A phenylalanine on a loop between two strands is the landmark of this site on a YodC family protein from Pseudomonas. The binder is a nanobody whose three variable loops, CDR1 to CDR3, all touch the target. All structures and binding outcomes here are computed predictions, not measurements.

Target: MRNILKGDVVRLKSGGPLMTVGNLKDQRAVLGFSASTFAFCQWFENEQLMERWFDSAALQPADHDTQETPRL

Starting nanobody: QVQLQESGGGLVQAGGSLRLTCALSERIDSNFVLGWFRQPPGKEREFVASLLVIIGLTHYTDSVKGRFTISRDNAENTLYLQMNSLKTEDTAVYYCAAVRFSDDDDLDLKIYWGQGTQVTVSS

Numbering runs sequentially along each chain, without an antibody scheme. The target's loop carries Arg28, Val30, Leu31 and that landmark, Phe33, while its strands supply Lys25, Gln27, Phe38, Trp53 and Phe54. Each mutant is made from, and compared with, the best design so far, and all swaps are in the binder.

## Mutant 1: CDR2 and CDR3

The Ile54→Ala + Phe101→Arg + Leu109→Gln change is predicted to hurt binding. Originally, Ile54 rests against target Lys25, Phe38 and Trp53, Phe101 against target Gln27, and Leu109 against target Arg28. The mutant has no reliable pose. Losing hydrophobic surface may be the cause, but no single swap can be blamed.

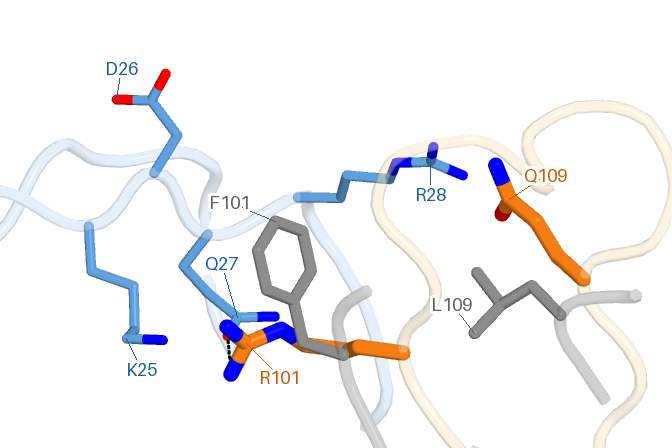
Phe101→Arg and Leu109→Gln near target Lys25, Asp26, Gln27 and Arg28, with old side chains gray, new ones orange and target residues blue. Throughout, dashed lines are the polar contacts of just the one model drawn; some don't hold up in repeat predictions, and the text doesn't count them.

## Mutant 2: position 105

Introducing Asp105→Asn leaves predicted affinity about unchanged. This CDR3 aspartate has no steady partner, and its uncharged replacement only grazes target Asp26.

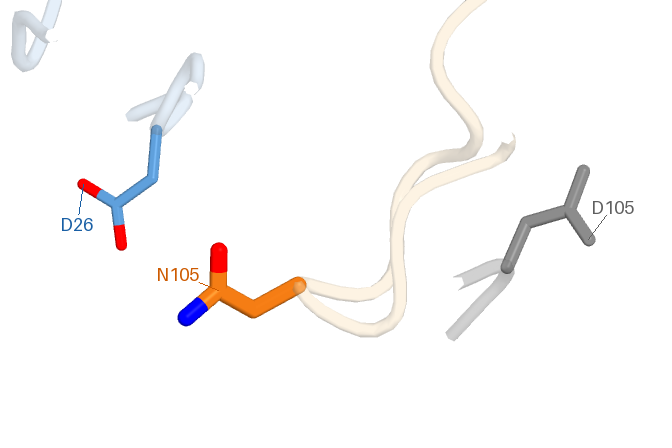
Asp105→Asn beside target Asp26, with the old binder laid onto the new pose.

## Mutant 3: positions 52, 105 and 106

With Leu52→Pro + Asp105→Asn + Asp106→Thr, the modelled association seems to deteriorate sharply, and no dependable pose emerges. Leu52 normally lies against target Phe33 and Phe38, whereas Asp106 only brushes target Arg28. Asn105 is tolerated alone, so suspicion falls on proline distorting CDR2, though Thr106 may contribute.

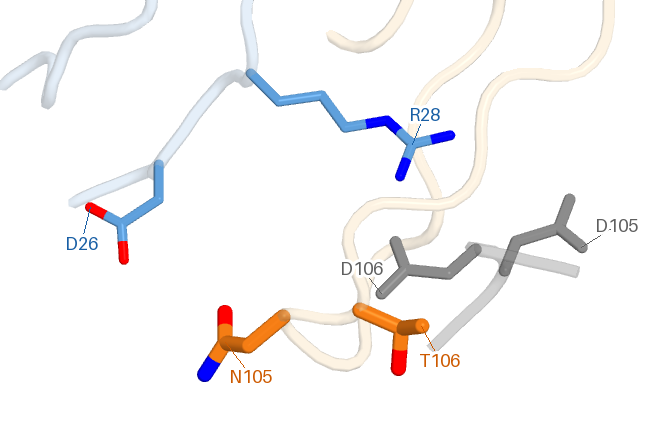
Asp105→Asn and Asp106→Thr near target Asp26 and Arg28, laid onto the earlier design's pose.

## Mutant 4: position 59

His59→Tyr probably makes no difference to predicted binding. Both CDR2 rings lie against target Phe33, and tyrosine's additional reach to target Gly32 brings no evident benefit.

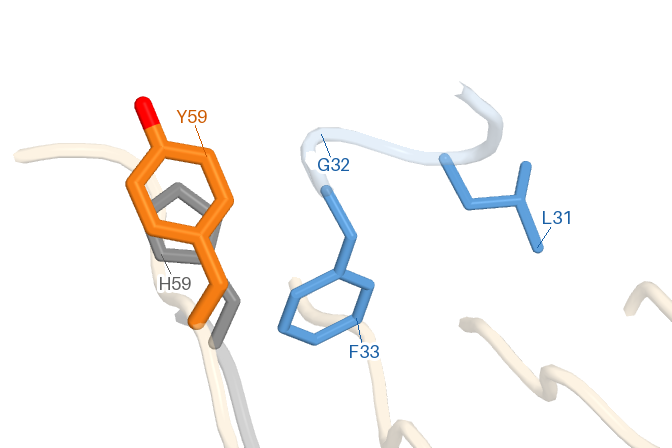
His59→Tyr beside target Leu31, Gly32 and Phe33.

## Mutant 5: CDR1

The binder bearing Ser30→Arg + Asn31→Ser + Leu34→Lys is predicted to fall far below the best design so far. Ser30 and Asn31 ordinarily hydrogen-bond to target Lys25, while Leu34 hardly meets the target. The new pose is uncertain. Arginine might repel Lys25, and lysine at the usually inward-facing position 34 might disturb the nanobody's core.

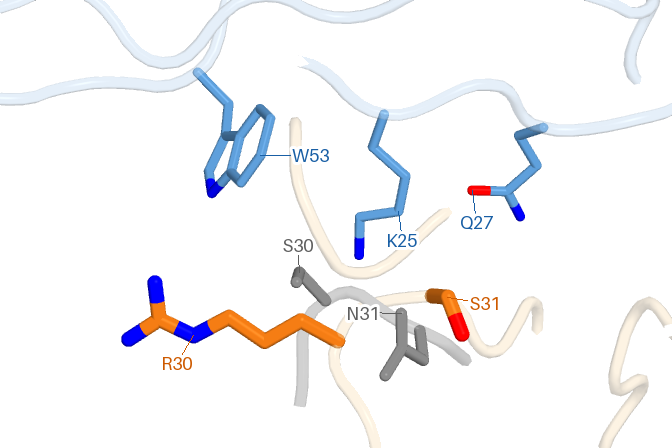
Ser30→Arg and Asn31→Ser near target Lys25, Gln27 and Trp53, laid onto the earlier design's pose.

## Mutant 6: CDR3

The Arg100→Lys + Leu107→Gly + Leu109→Tyr change helps predicted binding. Position 100 has no steady contact either way. Leu107 also has none, but Gly107 hydrogen-bonds to target Arg28 through its backbone, perhaps helped by glycine's flexibility. Position 109 trades packing on Arg28 for packing on target Val30. The swaps share the credit, and all three are carried forward.

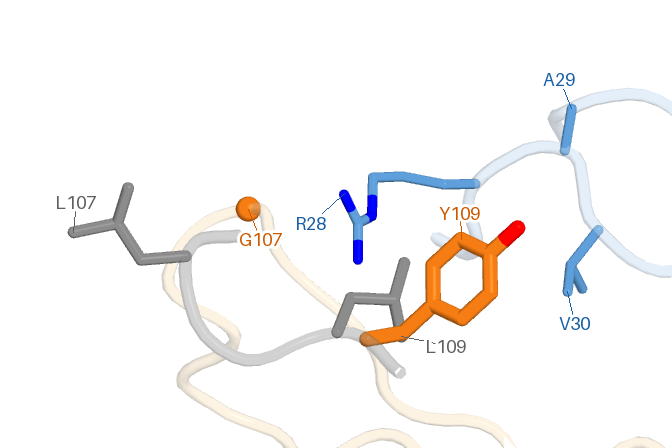
Leu107→Gly and Leu109→Tyr beside target Arg28, Ala29 and Val30.

## Mutant 7: position 57

Introducing Leu57→Met has little effect on computed affinity. Both hydrophobic side chains reach from CDR2 to target Phe33, suggesting that this contact needs no exact shape.

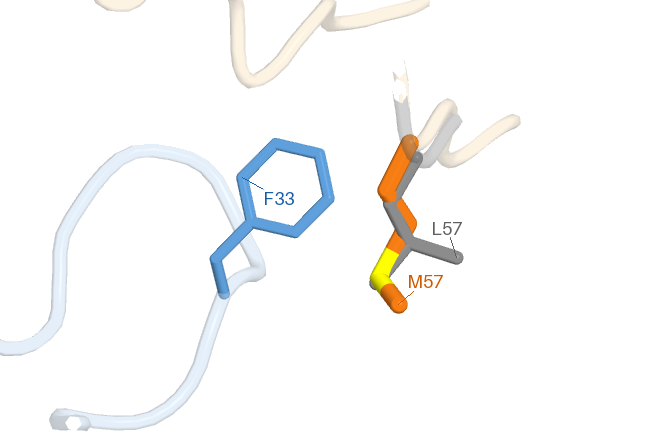
Leu57→Met beside target Phe33.

## Mutant 8: positions 50, 51 and 101

With Ser50→Ala + Leu51→Glu + Phe101→Leu, the modelled association seems to hold. Ala50 stays against target Phe33 but gives up serine's packing and hydrogen bond with target Leu31. Position 51 remains marginal, and Leu101 keeps target Gln27 while losing Val30. These lost contacts appear dispensable, at least in this combination.

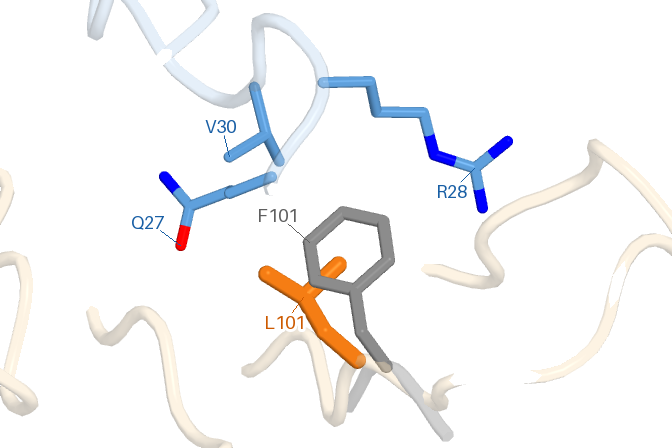
Phe101→Leu near target Gln27, Arg28 and Val30.

## Mutant 9: positions 54, 57 and 109

Ile54→Phe + Leu57→Ser + Tyr109→Gly probably impairs binding severely in the model. Positions 54 and 57 keep their partners, but Gly109 loses target Val30. Despite new packing elsewhere, binder Asn31, Ile55 and Phe101 release target Lys25, Phe54 and Gln27, respectively. A bulky ring at 54 may shift the fit, although the swaps cannot be separated.

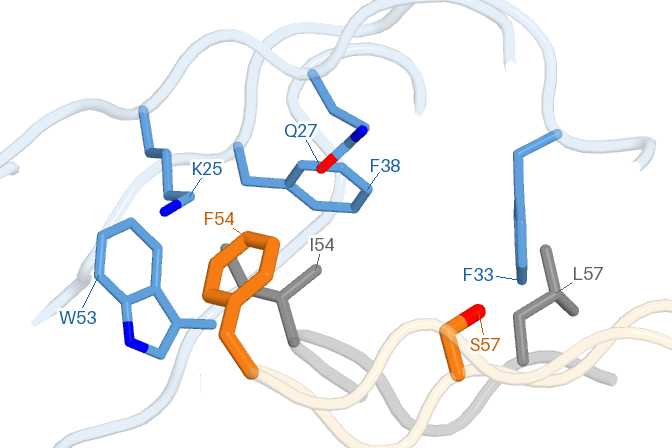
Ile54→Phe and Leu57→Ser near target Lys25, Gln27, Phe33, Phe38 and Trp53.

## Mutant 10: position 54

The binder bearing Ile54→Glu is predicted to underperform the best design so far. Glutamate forms a salt bridge with target Lys25 but abandons target Phe38 and Trp53. Binder Ser30 and Asn31 lose hydrogen bonds to Lys25, and Ile55 leaves target Phe54. The charge pair apparently cannot repay these losses, even with added packing elsewhere.

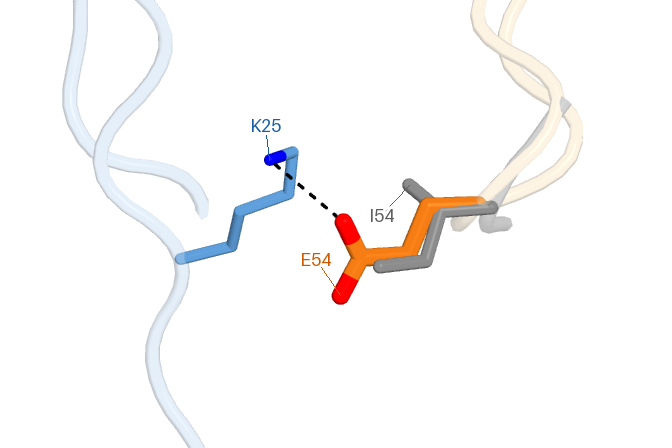
Ile54→Glu beside target Lys25, with the old binder laid onto the new pose.

## Mutant 11: position 105

The Asp105→Tyr change is neutral for predicted binding. Neither side chain holds a steady target contact, so the large ring presumably has nothing to work with.

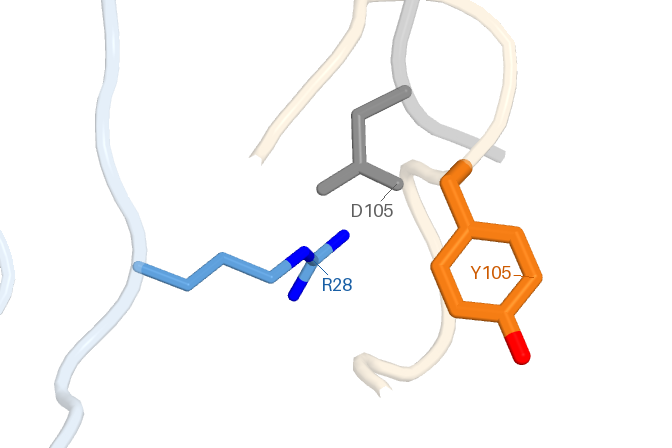
Asp105→Tyr with target Arg28.

## Mutant 12: position 54

Introducing Ile54→Met decreases predicted affinity. Methionine still meets target Lys25, Phe38 and Trp53, though binder Ser30 loses its backbone hydrogen bond to Lys25. Hydrophobicity alone seems insufficient: isoleucine's stiffer, branched shape may fit better.

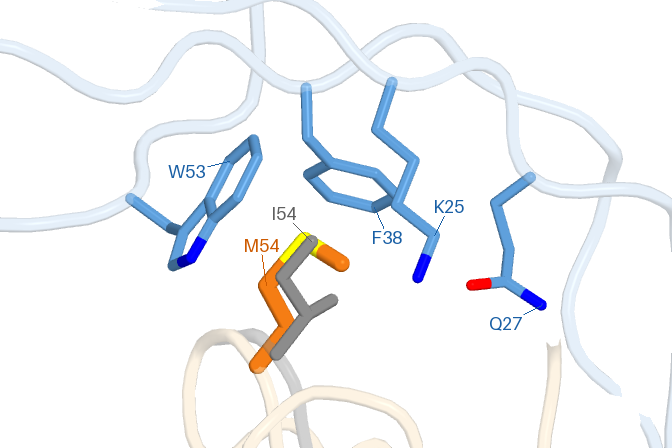
Ile54→Met among target Lys25, Gln27, Phe38 and Trp53.

## Mutant 13: positions 57, 109 and 111

With Leu57→Ala + Tyr109→Glu + Ile111→Tyr, the computed association seems to stay level. Ala57 still reaches target Phe33, position 111 remains peripheral, and binder Val99 loses target Leu31. Glu109 exchanges packing on target Val30 for a salt bridge with target Arg28, which may offset the losses.

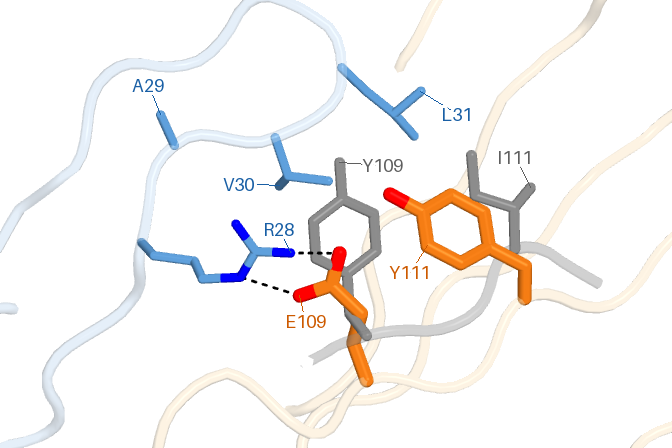
Tyr109→Glu and Ile111→Tyr near target Arg28, Ala29, Val30 and Leu31.

## Mutant 14: position 109

Tyr109→Arg probably weakens binding, as modelled. Packing on target Val30 gives way to a positive charge close to target Arg28. Binder Gly107 loses its hydrogen bond to Arg28, and His59 leaves target Gly32. Since glutamate is tolerated here in mutant 13, repulsion is a plausible explanation.

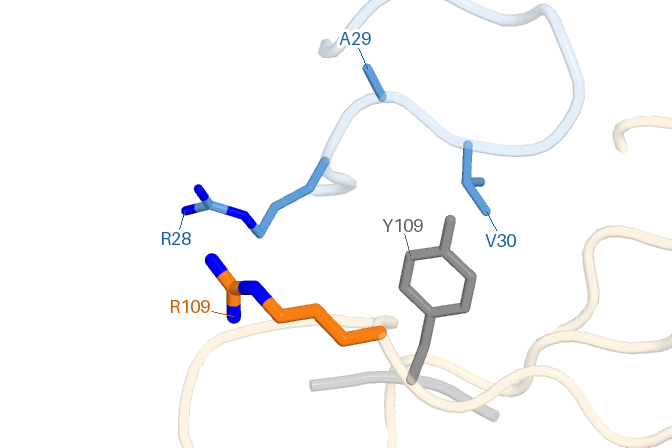
Tyr109→Arg beside target Arg28, Ala29 and Val30.

## Mutant 15: CDR1 and CDR2

The binder bearing Ser30→Trp + Val33→Phe + Ile54→Tyr is predicted to trail far behind the best design so far, with no trustworthy pose. Large rings replace smaller residues at close contacts: binder Val33 nestles against target Val30, Leu31 and Phe33, while Ser30 and Ile54 meet target Lys25. Crowding seems likely, though its source is unresolved.

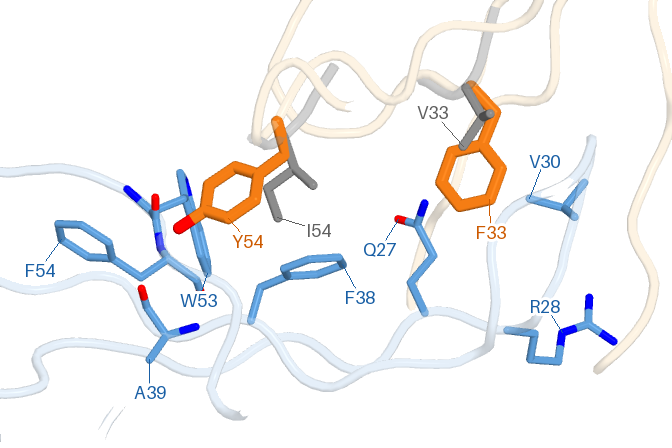
Val33→Phe and Ile54→Tyr near target Val30, Phe38 and Trp53, laid onto the earlier design's pose.

## Mutant 16: positions 34, 51 and 58

The Leu34→Phe + Leu51→Arg + Thr58→Met change greatly hurts predicted binding. Before and after, position 34 only skims target Leu31, and the other two skim target Phe33. Binder Ser30 loses its backbone hydrogen bond to target Lys25, but the contacts do not explain so large a drop.

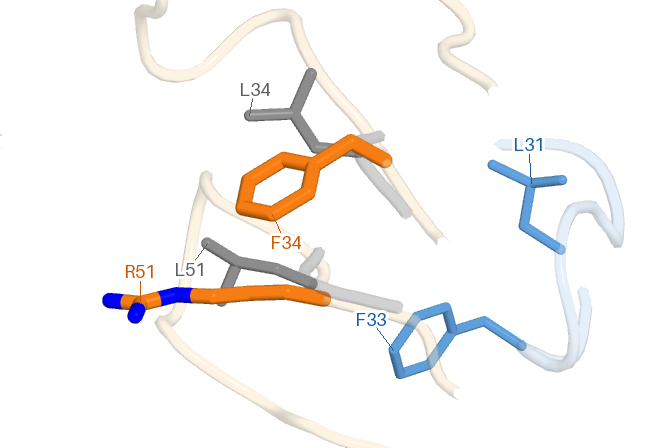
Leu34→Phe and Leu51→Arg near target Leu31 and Phe33.

## Mutant 17: position 52

Introducing Leu52→Arg greatly increases predicted affinity, and the swap is carried forward. Arginine keeps leucine's packing on target Phe33 and Phe38 and adds hydrogen bonds to target Gln27 and the backbone of target Arg28 and Ser34. Its long stem appears to do leucine's job while its tip ties into the loop. Binder Ser30 also rearranges, now bonding to target Lys25 through its side chain and Gln27 through its backbone.

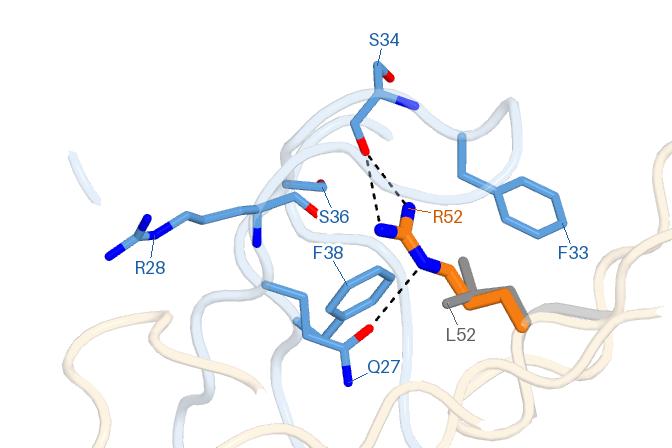
Leu52→Arg among target Gln27, Arg28, Phe33, Ser34, Ser36 and Phe38.

## Mutant 18: positions 54, 99 and 106

With Ile54→Val + Val99→Ala + Asp106→Leu, the modelled association seems to deteriorate. Val54 keeps target Phe38 and Trp53 but misses Lys25, and Ala99 only grazes target Val30 and Leu31, where valine packs. Position 106 stays marginal to target Arg28. The shortened side chains may leave gaps.

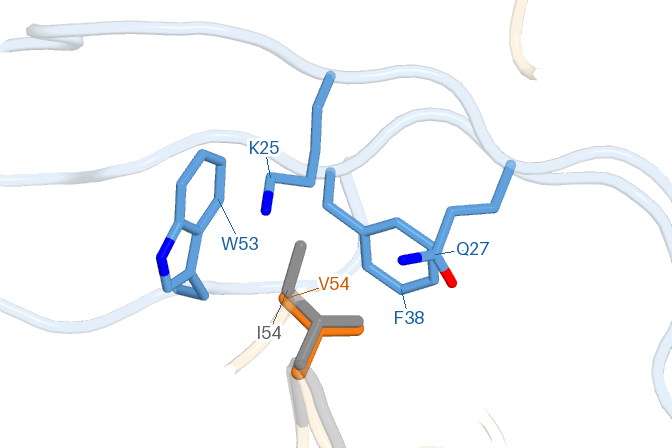
Ile54→Val near target Lys25, Gln27, Phe38 and Trp53.

## What this target wants

The best design overall is mutant 17, carrying Leu52→Arg + Arg100→Lys + Leu107→Gly + Leu109→Tyr. It is predicted to bind far better than the start, with a confidently modelled interface.

Final nanobody: QVQLQESGGGLVQAGGSLRLTCALSERIDSNFVLGWFRQPPGKEREFVASLRVIIGLTHYTDSVKGRFTISRDNAENTLYLQMNSLKTEDTAVYYCAAVKFSDDDDGDYKIYWGQGTQVTVSS

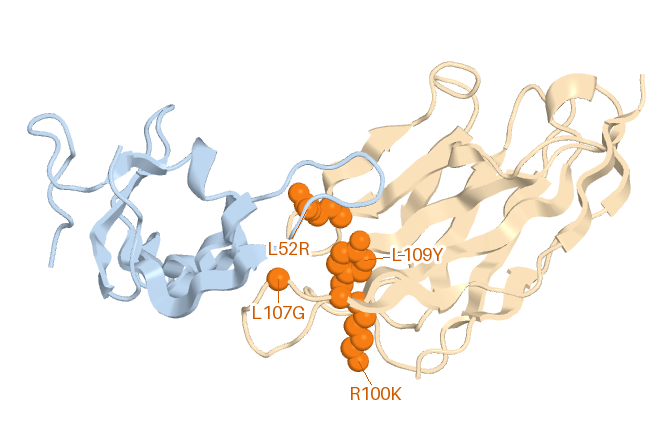
The final complex, with the target pale blue, the binder pale orange and side chains that differ from the start as orange spheres.

The predictions favor hydrophobic cover combined with well-placed hydrogen bonds. In CDR2, that means Arg52, which both packs and bonds, and Ile54 and Ile55 against target Phe38 and Trp53. Binder Val33 and Val99 cover target Val30 and Leu31, while the small, polar Ser30 and Asn31 engage target Lys25. In CDR3, Gly107 and Tyr109 are favored together, and Asp108 forms a salt bridge with target Arg28 in the final model. Binder positions 57, 59 and 105 appear tolerant.

The predictions discourage replacing binder Ile54, even with methionine, or placing a positive charge at 109. On weaker evidence from combined swaps, they also argue against proline at 52, bulky residues at 30 and 33, and changes to Leu34.